The target is a helix-turn-helix transcriptional regulator.

Target sequence: MNDAQTKPQPLTRNRPSVVDGQGQPVRLTPREQEVLYYCAHAKTSWEIGRILGCEASTVNYHVGNILRKFSVCTRVAAVIKALRYGLLTIQ

Starting nanobody, numbered sequentially along its chain: QVQLVESGGGLVQAGGSLRLSCAASGFTLSSYSVAWYRQAPGKEREWVAAILSSGGSTKYADSVKGRFTISRDNAKNTVYLQMNSLKPEDTAVYYCYVDSDRSYWGQGTQVTVSA

Folding the sequences together gives this model.
Amino acid sequence: MNDAQTKPQPLTRNRPSVVDGQGQPVRLTPREQEVLYYCAHAKTSWEIGRILGCEASTVNYHVGNILRKFSVCTRVAAVIKALRYGLLTIQ
Amino acid sequence: QVQLVESGGGLVQAGGSLRLSCAASGFTLSSYSVAWYRQAPGKEREWVAAILSSGGSTKYADSVKGRFTISRDNAKNTVYLQMNSLKPEDTAVYYCYVDSDRSYWGQGTQVTVSA
């Protein structure tokens, strides 16, 4: 799967939107999507920074935004939520 | 057994071009993001460019954007850095970096750009 799921298919399905604490659909910036992807591959903020060419503190800033947008407290919870709602797939 | 080997460096005049190669053995490069770094004498290593594992998306430092192109050839298990419009300030040792099960750095290849 390119940026999507393990099943052999390009089928697009409407999935329930992840909503924030105010009921708005969650939208991740392109950088937040990249950071979340590497979080799902168990990369530390330092490793992500080395890949993306930024400081670990910048990565932590994006992680904080992701956690707030998903209304969760941990990276693992954000990853699980993203996978469950089809915002992220693991190859 | 795991190795990253850079090659393709050399001496070139300003405005010229070089293509660097980072060849891997002992693991499959296409599964991982690959970054190029460079280090000029007396300076810290500087991130230059990356090609991401998730579909081959590319990223560049502002100082090289528009002049450098990173690419991969999965059949050869190799990542390239095409460097065009070279400037004396591009003079450095260039390293490839992969973070797989742990961090791997190549040995480096020297690029010297004369005025």
């Amino acid at each position: 799967m390119n940026d999507a799921q393990t099943k052999p298919q390009p089928l697009t399905r409407n999935r329930p939107s992840v909503v924030d604490g105010q009921g708005q659909p969650v939208r991740l910036t392109p950088r937040e999507q990249e950071v979340l992807y590497y979080c799902a591959h168990a990369k530390t903020s330092w490793e992500i920074g080395r890949i993306l060419g930024c400081e670990a503190s910048t990565v932590n800033y994006h992680v904080g935004n992701i956690l707030r947008k998903f209304s969760v407290c941990t990276r693992v919870a954000a990853v699980i939520k993203a996978l469950r709602y089809g915002l992220l797939t693991i190859q | 057994q795991v190795q990253l080997v850079e090659s393709g460096g050399g001496l070139v005049q300003a405005g010229g071009s070089l293509r660097l190669s980072c060849a891997a053995s002992g693991f499959t490069l296409s599964s991982y993001s690959v970054a190029w770094y460079r280090q000029a004498p007396g300076k810290e290593r500087e991130w230059v460019a990356a090609i991401l594992s998730s579909g081959g998306s590319t990223k560049y430092a502002d100082s090289v954007k528009g002049r450098f192109t990173i690419s991969r050839d999965n059949a050869k298990n190799t990542v390239y850095l095409q460097m065009n419009s070279l400037k004396p300030e591009d003079t450095a040792v260039y390293y490839c970096y992969v973070d797989s099960d742990r961090s791997y750095w190549g040995q480096g290849t020297q690029v010297t750009v004369s005025a």

Every structure and binding outcome here comes from computation rather than measurement.

What is the expected effect of the binder changes A35V and S103E?

Prediction: Diminished binding. The changes enlarge a small CDR1 side chain and add a negative charge to CDR3. Neither this design nor the starting nanobody can be placed reliably on the target, so contacts cannot explain the result.

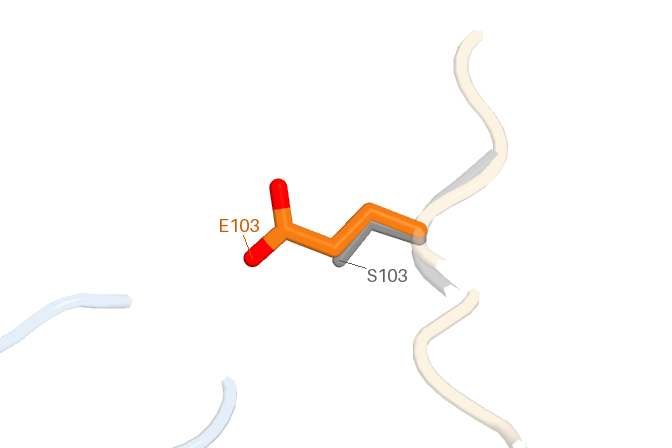
S103E, with the old binder laid onto the new pose, the old side chain gray and the new one orange; target residues, blue in other close-ups, are too distant to draw. Only one of the repeated predictions is pictured each time, with dashes for its possible hydrogen bonds; the text goes by what most predictions agree on, which may be fewer bonds.

Does the S54E and Y97I design bind more tightly than the starting nanobody?

Prediction: No, less tightly. CDR2 gains an acid and CDR3 trades an aromatic ring for a branched side chain, but the binding geometry remains uncertain.

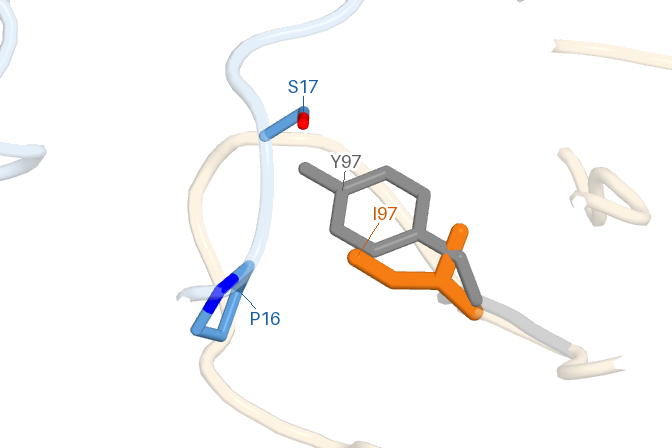
Y97I near target P16 and S17, with the old binder laid onto the new pose.

Are S33M and S103Q favourable or unfavourable for binding?

Prediction: Unfavourable. A flexible methionine in CDR1 and a neutral amide in CDR3 still give no dependable interface to interpret. The starting nanobody remains the working design.

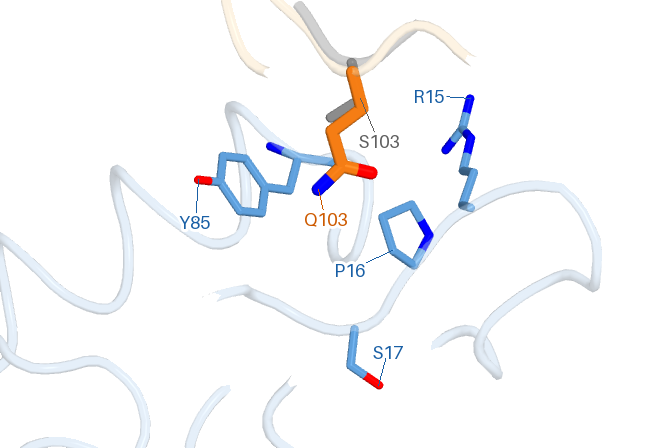
S103Q near target R15, P16, S17 and Y85, with the old binder laid onto the new pose.

How are S54I and S103E expected to affect binding?

Prediction: Greatly enhanced binding. The nanobody now has a defined site. In CDR2, I54 rests against target Y37, a hydrophobic side chain meeting an aromatic ring. In CDR3, E103 forms a salt bridge with target R50, although it also touches the like-charged target E47. S103E did not help alongside A35V, so the acid is no guarantee, and neither change is tested alone. Both enter the working design.

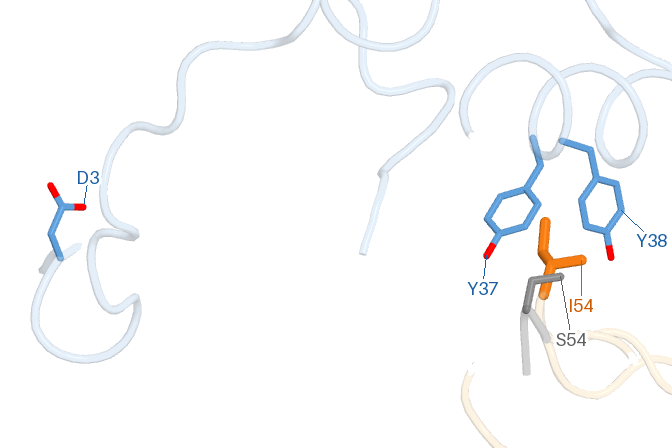
S54I with target D3, Y37 and Y38.

Do L52M and E103D give tighter binding than the working design?

Prediction: No, much weaker binding. Binder L52 in CDR2 had nestled against target E34 and L52, and E103 had paired with target R50. Now no reliable placement is found. The shorter aspartate may reach the arginine poorly, or methionine may fit less well than branched leucine.

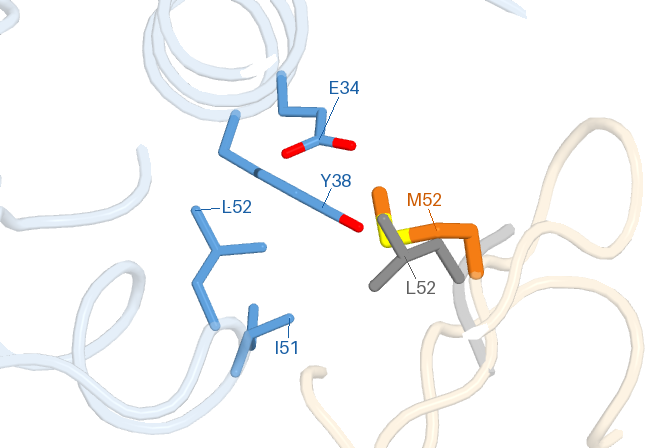
L52M laid onto the earlier pose, with target E34, Y38, I51 and L52.

Is the pair S33P and G56Y favourable or unfavourable?

Prediction: Favourable. In CDR1, serine's hydrogen bond to target Y38 gives way to a proline ring lying against target Y38 and I51. Binder S53 now hydrogen-bonds to that tyrosine through both backbone and side chain, so the interface may gain nonpolar contact while keeping the tyrosine paired. Y56 in CDR2, like the glycine before it, makes no lasting contact. Both changes are kept.

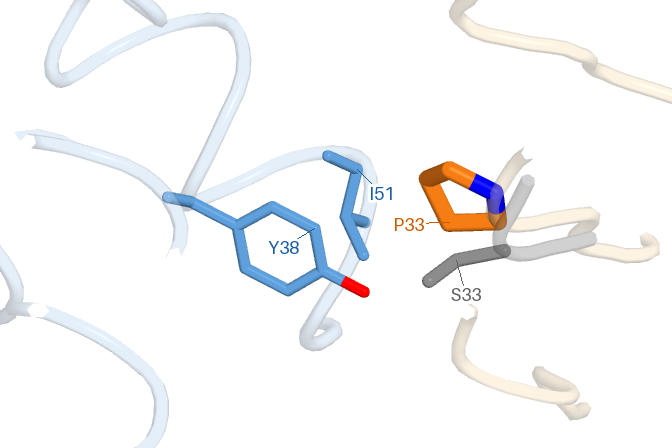
S33P with target Y38 and I51.

What should G55H and D99N do to binding?

Prediction: Enhance it. In CDR3, D99 had a salt bridge with target K43 but sat close to the negative target E47. Neutral N99 hydrogen-bonds to both and keeps the contact with target I51, plausibly relieving repulsion. Position 55 in CDR2 has no consistent contact before or after. Both changes join the working design.

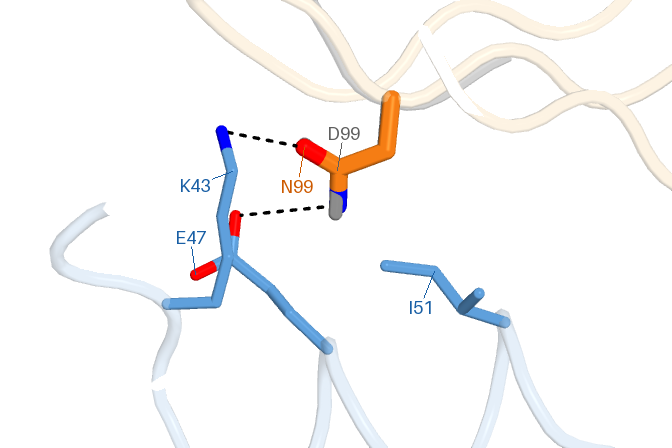
D99N with target K43, E47 and I51.

Does the I54P and Y97K design hold the target more tightly than the working design?

Prediction: No, far less tightly. The changes replace the isoleucine against target Y37 and the tyrosine against target R50 and I51, and the binder's placement becomes uncertain. Proline may distort CDR2, while lysine could be repelled by the arginine.

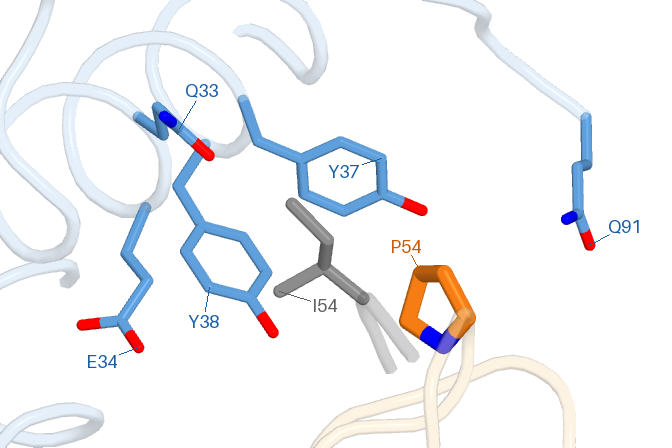
I54P laid onto the earlier pose, with target Q33, E34, Y37 and Y38.

Would S53F with S100D be favourable or unfavourable?

Prediction: Strongly unfavourable. Binder F53 reaches target Y37 but gives up serine's hydrogen bonds to target Y38. In CDR3, D100 keeps the backbone hydrogen bond that S100 made to target K43. The lost bonds are a likely cause, though the added charge may also matter.

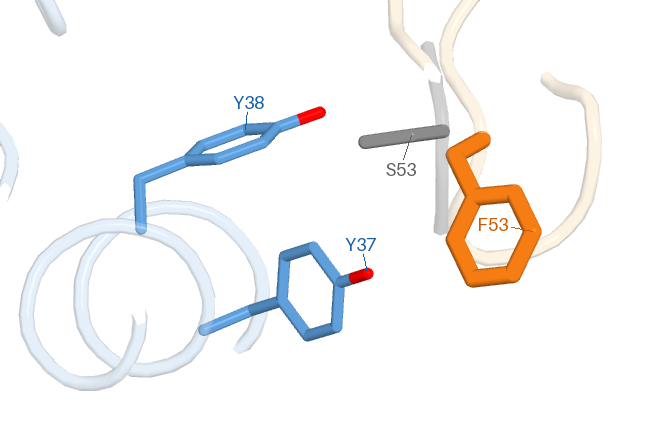
S53F with target Y37 and Y38.

What effect is expected from A35E and L52Y?

Prediction: Greatly diminished binding. Binder A35 had only grazed target R50, while binder L52 fitted against target E34 and L52. Both replacements are larger and may crowd the interface, but the new complex is too uncertain to show this.

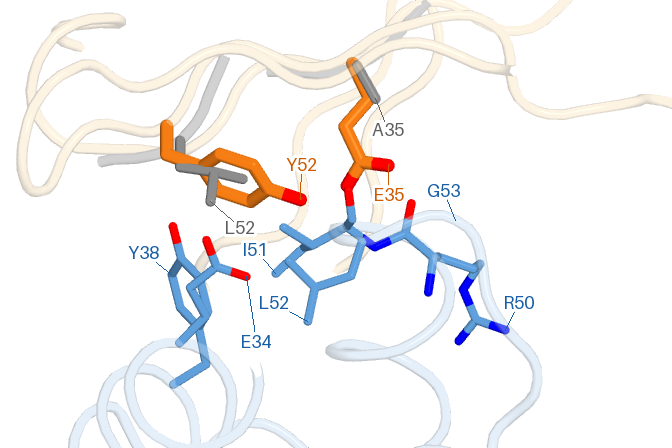
L52Y and A35E laid onto the earlier pose, with target E34, Y38, R50, I51 and L52.

Is binding tighter than in the working design with P33S and I54S?

Prediction: No, much weaker. Both positions return to their starting serines. Binder S33 regains its hydrogen bond to target Y38, while binder S53 leaves that residue to bond with target Y37. S54 still touches target Y37, but the serines offer less nonpolar surface, which may add to the cost of the rearranged bonds.

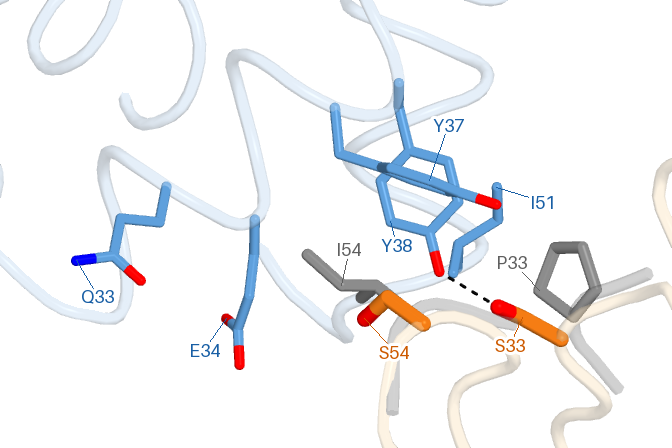
P33S and I54S with target E34, Y37, Y38 and I51.

Do L52S and Y56S count as favourable or unfavourable?

Prediction: Strongly unfavourable. Binder S52 loses leucine's contacts with target E34 and L52 and merely brushes target Y38, while neighbouring S53 loses its hydrogen bonds to that tyrosine. Binder position 56 has no stable contact either way, so the missing leucine is the likelier cause.

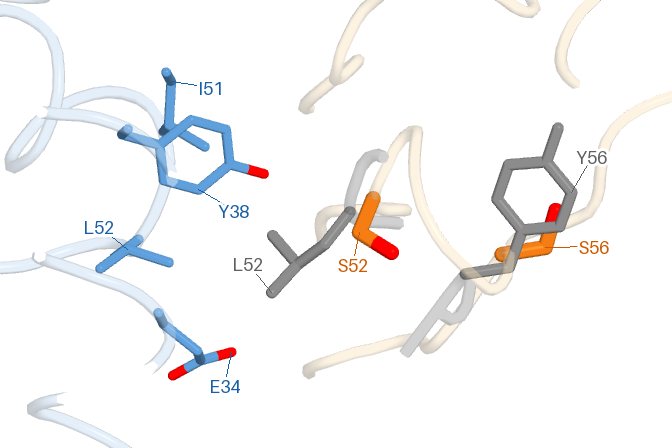
L52S and Y56S with target E34, Y38, I51 and L52.

How is binding expected to respond to S53L and E103S?

Prediction: It falls sharply. Binder L53 leans on target Y37 instead of bonding to target Y38, and S103 loses the salt bridge to target R50. Binder Y97 also slips off target I51. Removing the acid beside target E47 apparently cannot offset these losses.

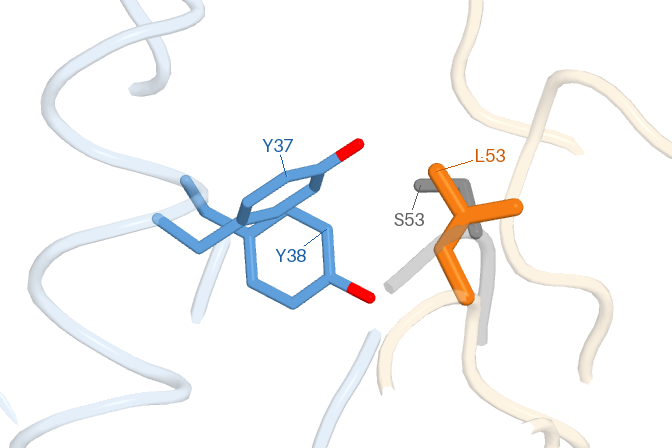
S53L with target Y37 and Y38.

Does the L52R and S53F design bind more tightly than the working design?

Prediction: No, far less tightly. Binder R52 gains a salt bridge with target E34, but binder K59 loses its own to the same residue. The arginine also lies near the positive target R31 and lacks leucine's contact with target L52. F53 again trades the bonds to target Y38 for contact with target Y37. The new charge pair seems only to replace an existing one, at a cost nearby.

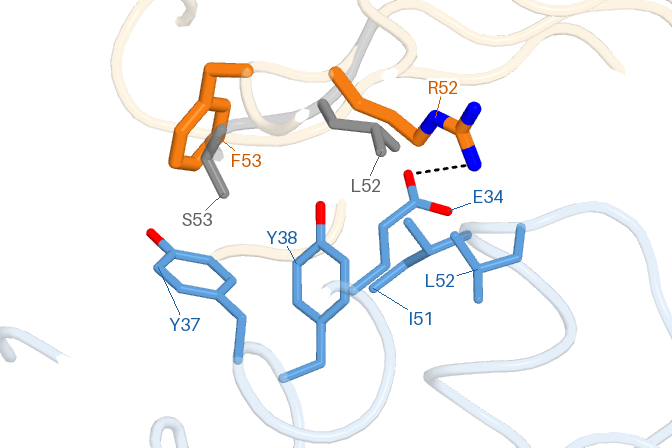
L52R and S53F with target E34, Y37, Y38, I51 and L52.

Are L52H and I54H favourable or unfavourable together?

Prediction: Unfavourable. Binder H52 hydrogen-bonds to target E34 and Y38, H54 keeps the contact with target Y37, and binder Y37 and E103 settle against target R50. However, leucine's contact with target L52 disappears, as do the bonds from binder S53 to target Y38. The new contacts appear not to repay those lost.

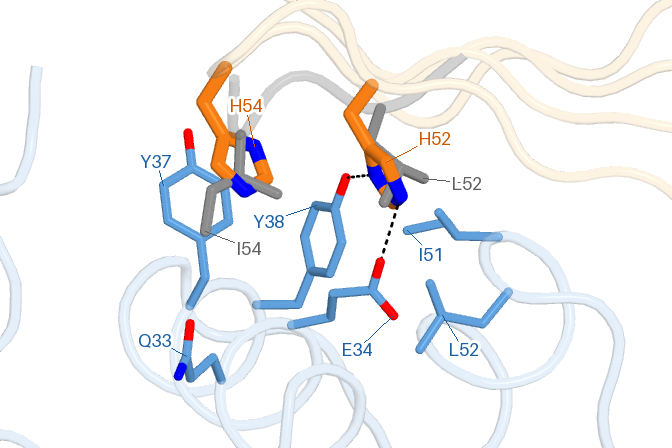
L52H and I54H with target E34, Y37, Y38 and L52.

What is the expected effect of P33D and N99G?

Prediction: Greatly diminished binding. Binder D33 still touches target Y38 and I51 and adds a hydrogen bond to the tyrosine, but binder S53 loses its bonds there and binder L52 parts from target E34. G99 makes only a backbone bond to target K43, giving up target E47 and I51. A charge on a largely nonpolar patch and the missing amide may both contribute.

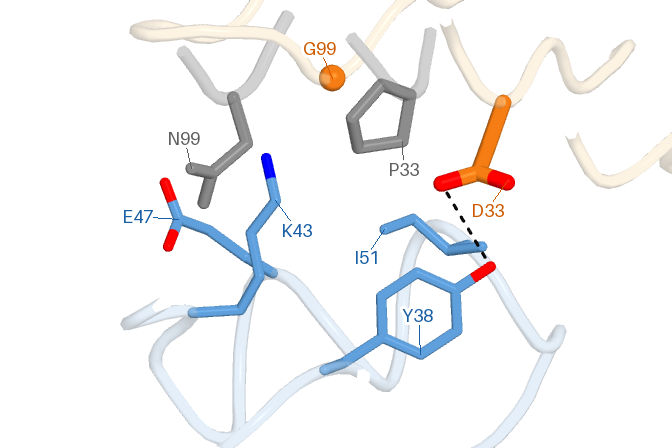
N99G and P33D with target Y38, K43, E47 and I51.

Which design comes out best overall?

Prediction: The one carrying S33P, S54I, G55H, G56Y, D99N and S103E. It has a confidently modelled interface and is expected to bind far better than the starting nanobody.

Final sequence: QVQLVESGGGLVQAGGSLRLSCAASGFTLSSYPVAWYRQAPGKEREWVAAILSIHYSTKYADSVKGRFTISRDNAKNTVYLQMNSLKPEDTAVYYCYVNSDREYWGQGTQVTVSA

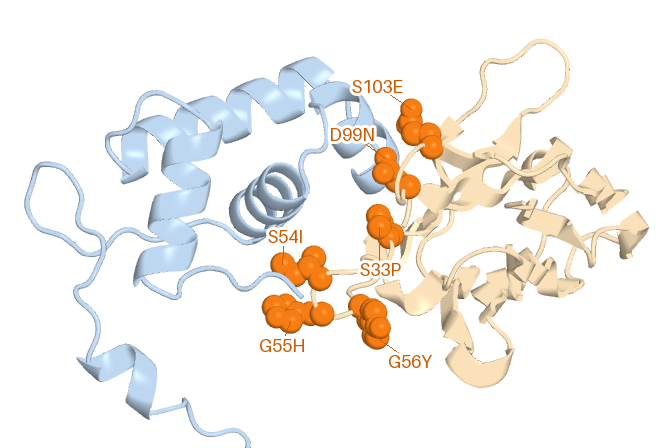
The whole final complex, with the target pale blue, the binder pale orange and the side chains that differ from the start as orange spheres.

What does this target want from a binder?

The predictions favour compact nonpolar side chains against the target's helical surface: binder P33 against target Y38 and I51, binder L52 against target E34 and L52, and binder I54 against target Y37. They also favour a small serine at binder position 53, hydrogen-bonded to target Y38.

At the charged patch, they favour a neutral amide at binder position 99, bridging target K43 and E47, and glutamate at 103, reaching target R50. Supporting contacts in the model come from binder Y97 against target R50 and I51, binder K59 paired with target E34, and the binder S100 backbone bonded to target K43. The binder's framework residues Y37 and W47 bond to the target backbone at R50 and I51. Binder H55 and Y56 are carried along with no demonstrated role.

The predictions disfavour designs that replace binder L52 or Y97, put bulk at 53, place polar residues at 33 or 54, or shorten 99 or 103. New hydrogen bonds and salt bridges that displace existing ones also fare poorly. Because every design changes two positions at once, these preferences for individual residues remain inferences.